The target was a DUF3293 domain-containing protein from Vibrio. Its site comprised the N-terminal helical region, an extended loop and a nearby strand.

Target sequence: MNIDSQLWAAYSDPYFRFSDEYSCDSFAIITAWNPSSHLLPKDENKRKNQQLSQEINHNYSVEVLVGDKTFSWVEESFAVEMSESHAIWLARKFGQNAIYFVEGEMLYLISCLEDNTKLALGDWRIRCR

Starting design, an 81-residue helical minibinder: MSAVVRAFKELAANHADQIRRALLGDGDDDEDDVRSFFSVLGGDEDADEGEAVAIVRRNLDKFKARNPLLYLTFRRILEQQ

Structure prediction before any mutation:
Amino acid sequence: MNIDSQLWAAYSDPYFRFSDEYSCDSFAIITAWNPSSHLLPKDENKRKNQQLSQEINHNYSVEVLVGDKTFSWVEESFAVEMSESHAIWLARKFGQNAIYFVEGEMLYLISCLEDNTKLALGDWRIRCR
Amino acid sequence: MSAVVRAFKELAANHADQIRRALLGDGDDDEDDVRSFFSVLGGDEDADEGEAVAIVRRNLDKFKARNPLLYLTFRRILEQQ
């Protein structure tokens, strides 16, 4: 099973707005919003993110908005210090089809589906607003 | 009210802010797009299925450009007819 091509294209051009300074050599960006790419009301999405927040409360993490270049579309997300494999496992638990992972300066878009696609997107810091 | 119209009206009610944001771009007629969309799909009144389908299709390019998940959601409903 593959991620919808229009969604993958949008995920491939992300922009980030961090709520605070974040300094970490290796981290994931994950959300619990809109599981299985199904649009949910904002209150339900906030409740799902509260559940995710409880799962990562022992990790070094900050809130981050992920969206397009103008933030006309956004998802409330977390940057969290954790291994790539743990982040994929956690994202799957919350029904997510993809995550971002940063290693060094490089940002990756990683499919959580069976295709295991991993796409390099360049320096993550140039996408921060 | 048809199942398609019900689904579109539920989306309009539950996601009005996202729909409004996607329809409001930098264009001169964007307020007209918001007004026409919710004139057809807002409120409690039944809507003509042809008009409901037409208003959604007319705005699909804006949804695709500005909110891909919203676009996919409307497309899924249209494809089930």

The binder's fourth helix supplied most of the starting interface, meeting target D4, Q6, L7 and A10 near the N terminus, N34, S37 and L39 in the loop, and W73 in the strand. All structures and binding outcomes described here were computed, not measured. Each variant was made from the best design so far, termed the baseline.

## Variant 1

H15I/T73F replaced a binder histidine lying against target L39, L40 and P41, and a threonine grazing target L39. The variant scored far below the baseline, and no binding mode could be modelled reliably. Both edits removed polar groups beside the target loop, so either could have been responsible.

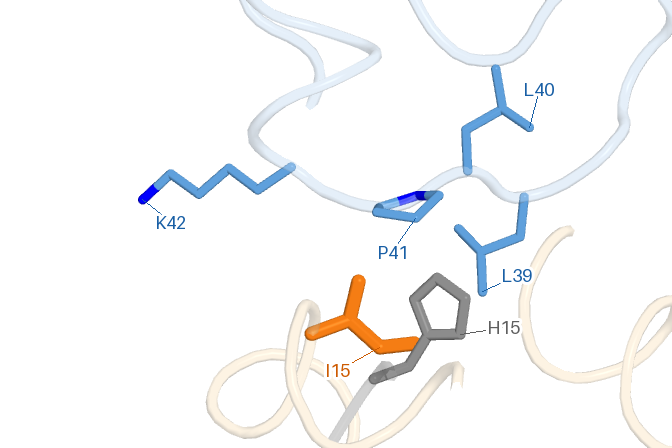
H15I beside target L39, L40, P41 and K42, with the old side chain gray, the new one orange and target residues blue. In every panel, a dashed line is a polar contact in that particular model; the description keeps to bonds found in a majority of the models.

## Variant 2

R21A/L72V/R76W altered binder contacts with target S72, with D4 and L7, and with the S37 backbone, respectively. Predicted affinity was lower. Valine kept its partners, alanine had no steady contact, and tryptophan rested on target H38 without the arginine's hydrogen bond, a plausible cost.

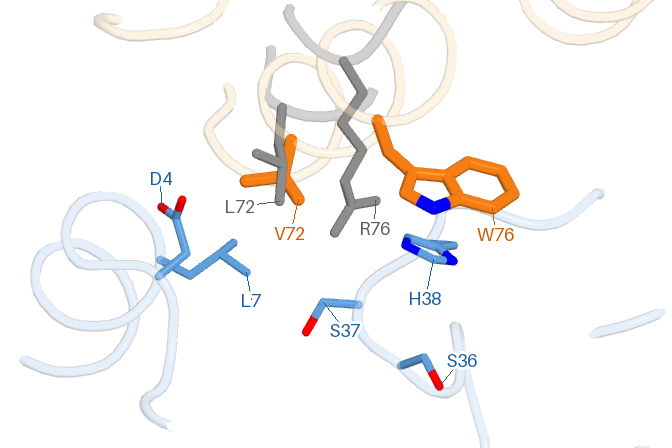
L72V and R76W with target D4, L7, S36, S37 and H38.

## Variant 3

R21Q/R75Y/R76N removed binder arginines that touched target S72, formed a salt bridge with D4 and hydrogen-bonded to S37. The combination was predicted to be damaging. Glutamine gained a hydrogen bond to the target F71 backbone, apparently too little to offset the polar contacts lost from binder helix 4.

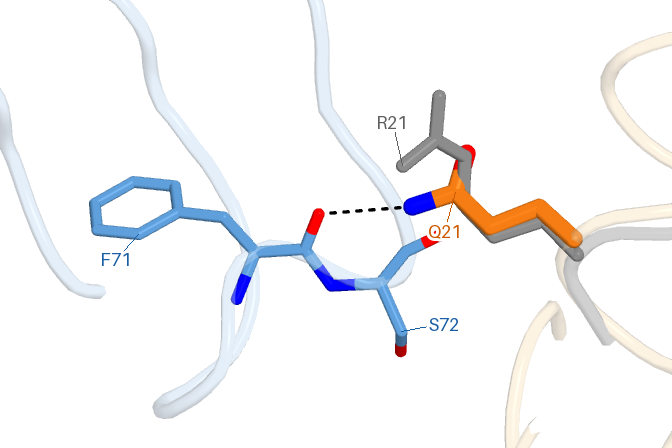
R21Q beside target F71 and S72.

## Variant 4

In L70Y/R75H, the original leucine had only brushed target L39, while the arginine paired with target D4. Predicted affinity was much lower, and the binder's placement was uncertain. Added bulk or lost charge could have contributed.

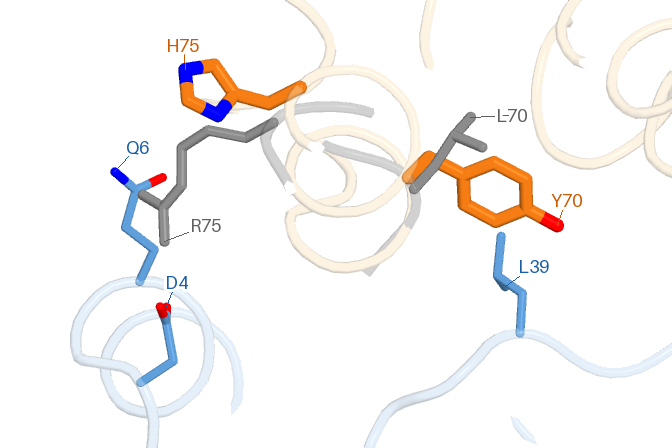
L70Y and R75H with target D4, Q6 and L39.

## Variant 5

R21I/L72E changed the binder arginine on target S72 and the leucine on target D4 and L7. It scored far below the baseline, with no dependable complex. Glutamate was probably ill suited to a spot between an acidic and a nonpolar side chain, though it was not tested alone.

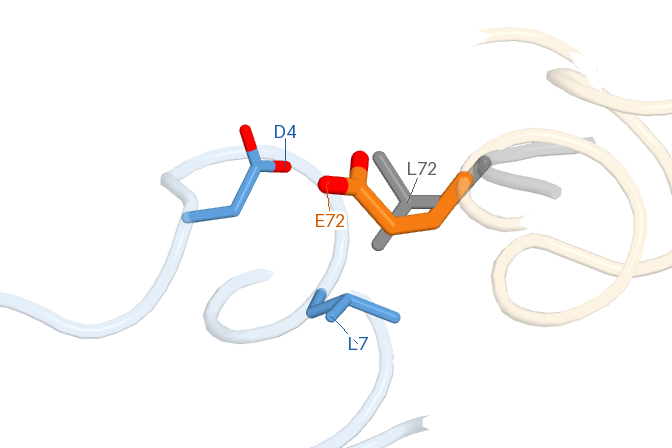
L72E beside target D4 and L7.

## Variant 6

R21L/P68M replaced the same arginine and the binder proline seated on target A10 and W73. Predicted affinity was lower. Leucine scarcely reached target S72, and methionine lay against target Q6 and L7 instead. Proline often suits the start of a helix, and its rigidity may have been missed.

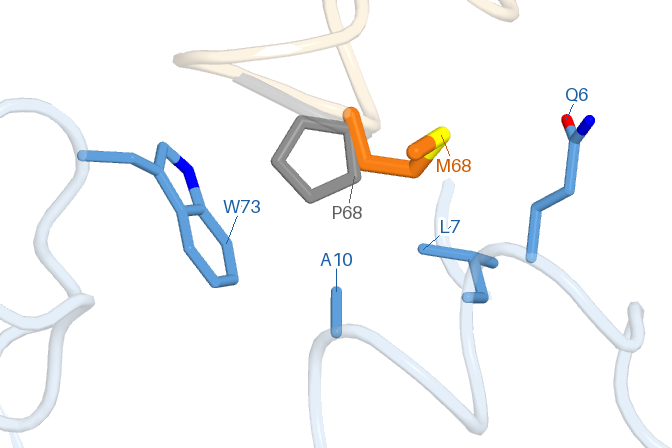
P68M among target Q6, L7, A10 and W73.

## Variant 7

R66L/P68Q/L72H edited that proline, the binder leucine on target D4 and L7, and an arginine with a backbone hydrogen bond to target S72. The set was predicted to be severely damaging and yielded no reliable binding mode. Polar replacements may have matched the largely nonpolar patch poorly.

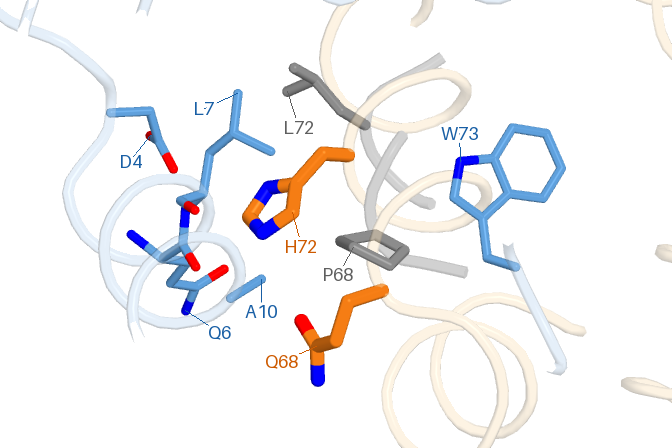
P68Q and L72H with target D4, Q6, L7, A10 and W73.

## Variant 8

Q18D/P68V changed a binder glutamine marginally touching target L39 and the proline on target A10 and W73. It scored below the baseline. Aspartate found no steady partner, while valine met target Q6, L7 and A10 but not W73, again suggesting that proline's shape mattered.

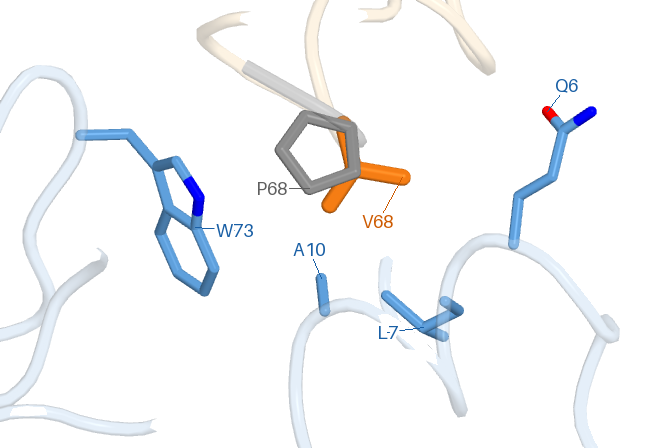
P68V among target Q6, L7, A10 and W73.

## Variant 9

Before N59H/L70I/L72V, binder N59 had no steady target contact, L70 grazed target L39, and L72 met target D4 and L7. Predicted affinity was essentially unchanged. So were the contacts, consistent with conservative exchanges among aliphatic side chains.

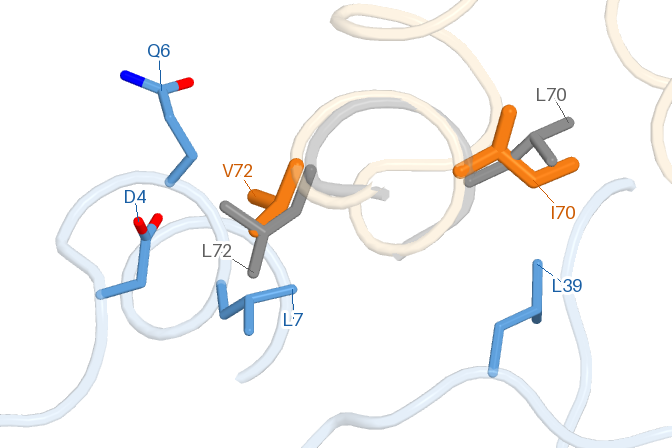
L72V and L70I with target D4, Q6, L7 and L39.

## Variant 10

H15L/R76H replaced the binder histidine on target L39, L40 and P41 and the arginine bonded to the target S37 backbone. The pair scored far below the baseline and could not be placed with confidence. Disturbing two holds on the same loop was a possible cause.

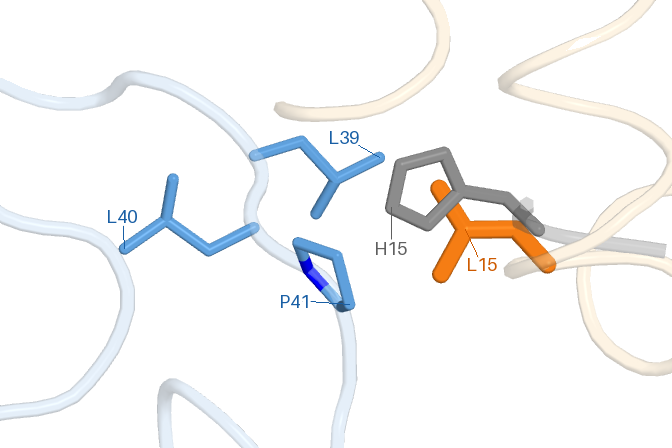
H15L beside target L39, L40 and P41.

## Variant 11

L69Q/R76K altered that arginine and the binder leucine nestled against target N34, S37 and L39. Predicted affinity was much lower, with no trustworthy complex. Glutamine may have weakened nonpolar packing, and lysine may not have reproduced arginine's hydrogen-bond geometry.

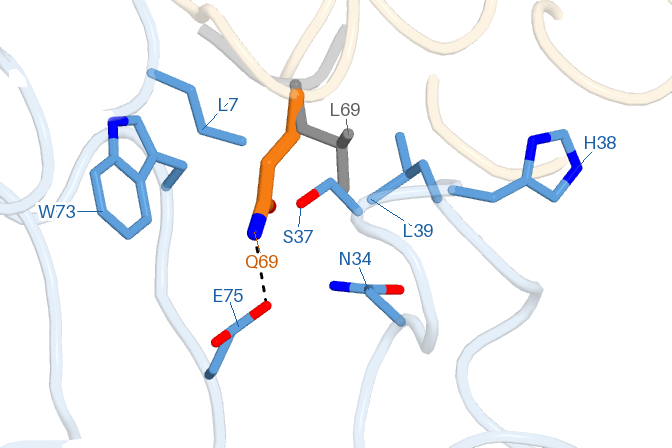
L69Q with target residues including L7, N34, S37, L39 and W73.

## Variant 12

H15R/R66H changed the binder histidine on target L39, L40 and P41 and the arginine with a backbone bond to target S72. The exchange was predicted to be highly damaging, leaving the binding mode unresolved. A positive charge near target K42 may have been unfavorable.

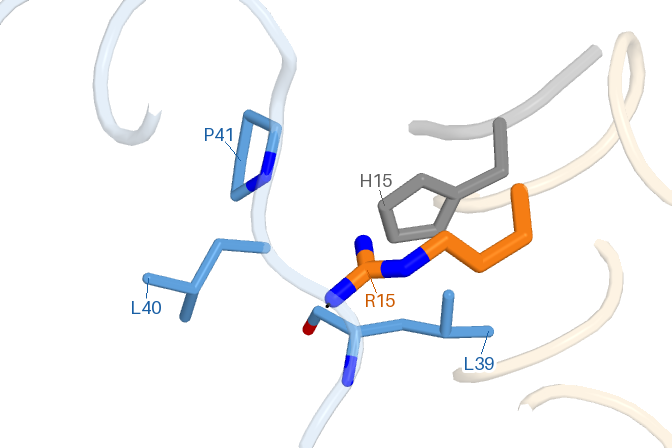
H15R beside target L39, L40 and P41.

## Variant 13

H15V/N67V/R76T replaced the binder's loop-contacting histidine and arginine, along with an asparagine on target W73. It scored far below the baseline, and no convincing arrangement emerged. The short, branched replacements possibly lacked the reach to maintain those contacts.

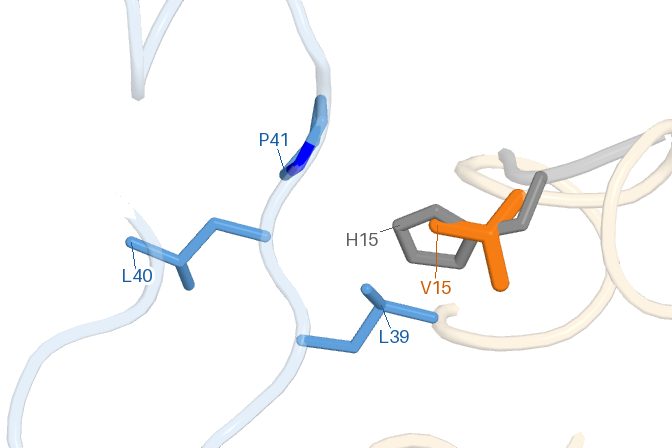
H15V beside target L39, L40 and P41.

## Variant 14

R21A/L72V shortened the binder arginine on target S72 and the leucine on target D4 and L7. The pair was predicted to be tolerated, scoring about level with the baseline, which was retained. Valine kept both partners, and losing the S72 contact appeared to cost little. Variant 2 differed only by R76W, implicating that edit in its decline.

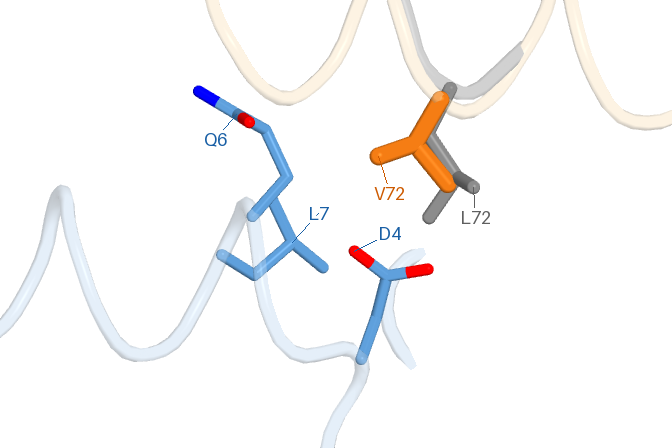
L72V beside target D4, Q6 and L7.

## Variant 15

P68F/L69M edited adjacent binder residues, the proline on target A10 and W73 and the leucine on target N34, S37 and L39. Predicted affinity was far lower, and contacts could not be assigned reliably. A bulky ring in place of the compact proline may have crowded the target helix, although methionine's share was unknown.

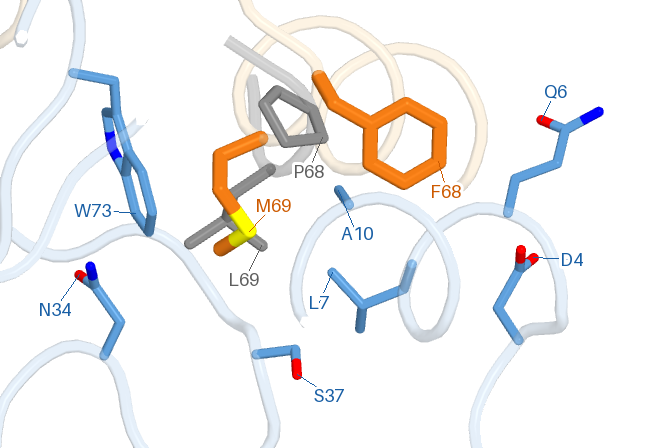
L69M and P68F with target residues including L7, A10, N34, S37 and W73.

## Variant 16

S39A/T73N changed a serine in binder helix 2 with no steady target contact and the threonine grazing target L39. The variant scored above the baseline, and both edits were carried forward. Binder N73 hydrogen-bonded to the backbone of target S37 and L39 and lay against H38 and L39. Binder R21 also gained a bond to the target S72 backbone. Because the alanine remained out of contact, the amide's fit to the loop backbone was the likelier explanation, though neither edit was isolated.

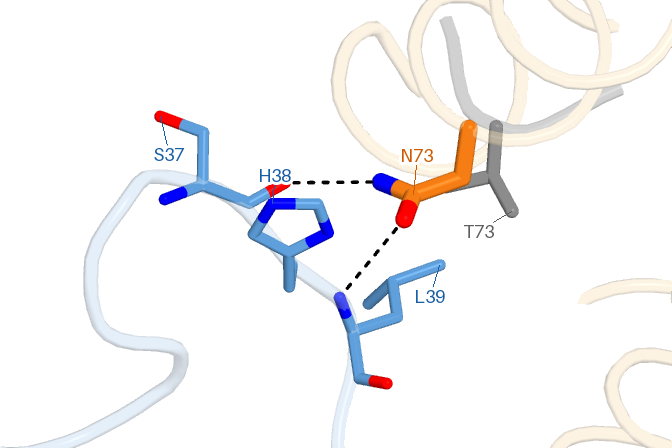
T73N beside target S37, H38 and L39.

## Variant 17

N67M/L69R replaced the binder asparagine on target W73 and the leucine that now touched target L7, S37, L39 and W73. Predicted affinity was lower. Arginine retained only W73, and methionine skimmed target S72 and W73. A charged side chain probably suited this mostly hydrophobic surface poorly.

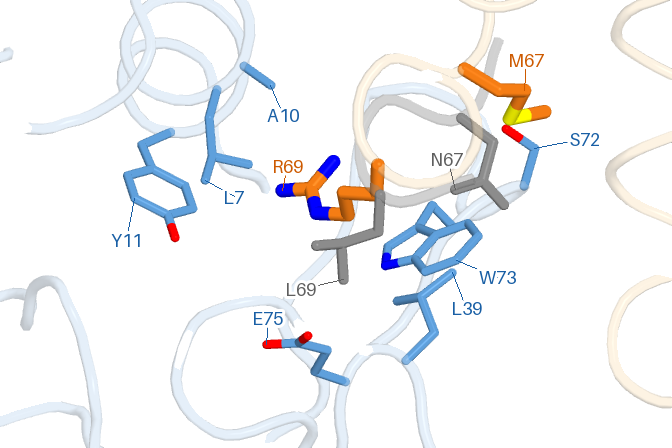
L69R and N67M with target residues including L7, L39, S72 and W73.

## Variant 18

H15Y/Q18E edited binder helix 1, where histidine rested on target L39 and L40 and glutamine lightly touched target L39 and W73. The pair was predicted to be advantageous and entered the baseline. Tyrosine kept the packing, extended it to target K42, and hydrogen-bonded to target N34, N45 and the L40 backbone. Glutamate formed a salt bridge with target K42. Unlike earlier replacements, tyrosine preserved histidine's combination of an aromatic ring and a polar group, which may have helped alongside the new charge pair.

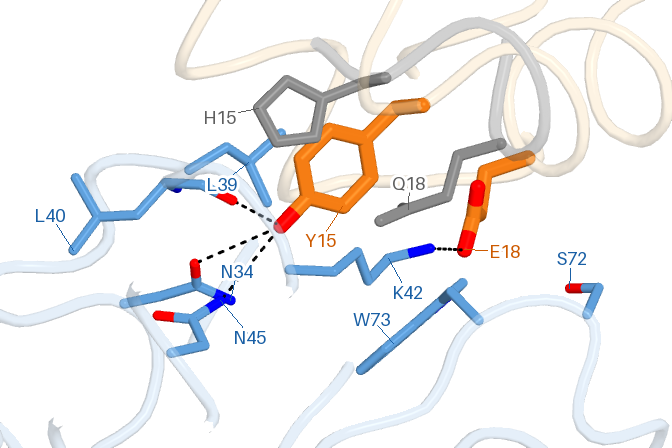
H15Y and Q18E with target residues including N34, L39, L40, K42 and N45.

## Variant 19

R58A/L69F/L72V changed a binder arginine with no steady target contact, the leucine on target L7, S37, L39 and W73, and the leucine on L7 alone. Predicted affinity was higher, and all three edits were kept. Phenylalanine lay against target L7, A10, Y11 and W73, valine retained L7, and alanine made no steady contact. The ring plausibly filled the hydrophobic space between the target's helix and strand better, although its effect was not separated from the others.

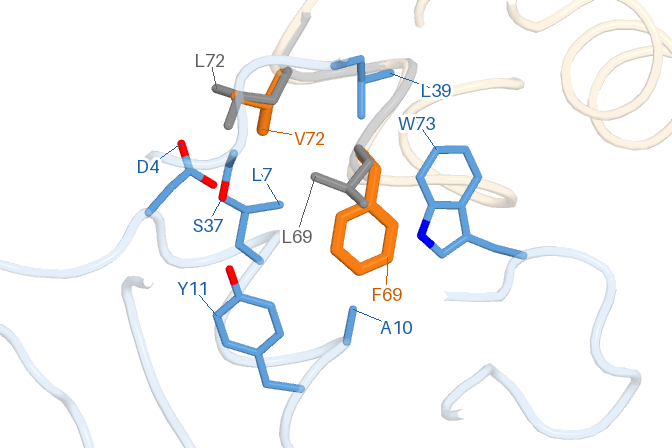
L69F and L72V with target residues including L7, A10, Y11 and W73.

## Final design and target preferences

Variant 19 was the best design overall, carrying H15Y/Q18E/S39A/R58A/L69F/L72V/T73N. It scored far above the starting design, and its interface was predicted with confidence.

Final sequence: MSAVVRAFKELAANYADEIRRALLGDGDDDEDDVRSFFAVLGGDEDADEGEAVAIVRANLDKFKARNPFLYVNFRRILEQQ

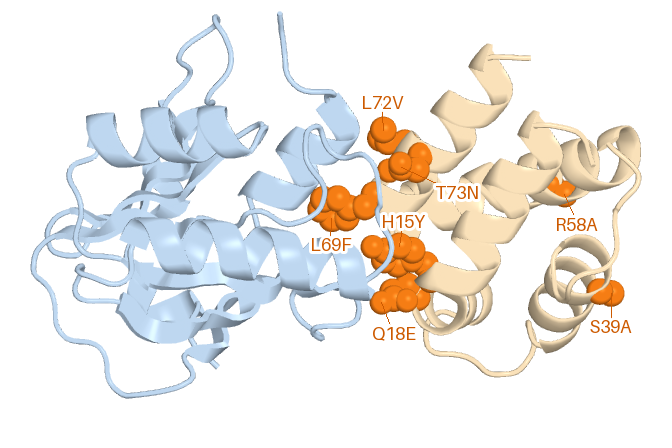
The final complex, with the target pale blue, the binder pale orange and side chains that differ from the start as orange spheres.

The predictions favored nonpolar packing against target L7, A10, Y11 and W73, supplied by proline at binder position 68, phenylalanine at 69 and valine or leucine at 72. Along the target loop from S36 to L39, they favored side chains able to hydrogen-bond to backbone: asparagine at binder position 73 and arginine at 76. From binder helix 1, they favored a polar aromatic residue at 15, reaching target N34, L40 and N45, with glutamate at 18 opposite target K42.

Predicted affinity was lower in variants that replaced binder P68 or R76, put aliphatic residues or arginine at 15, or placed polar or charged residues at 69 or 72. Variants lacking binder R75 also scored lower, although its salt bridge was absent from the final interface. Because every variant combined edits, these preferences remained inferences, with R76W the most directly supported edit to avoid.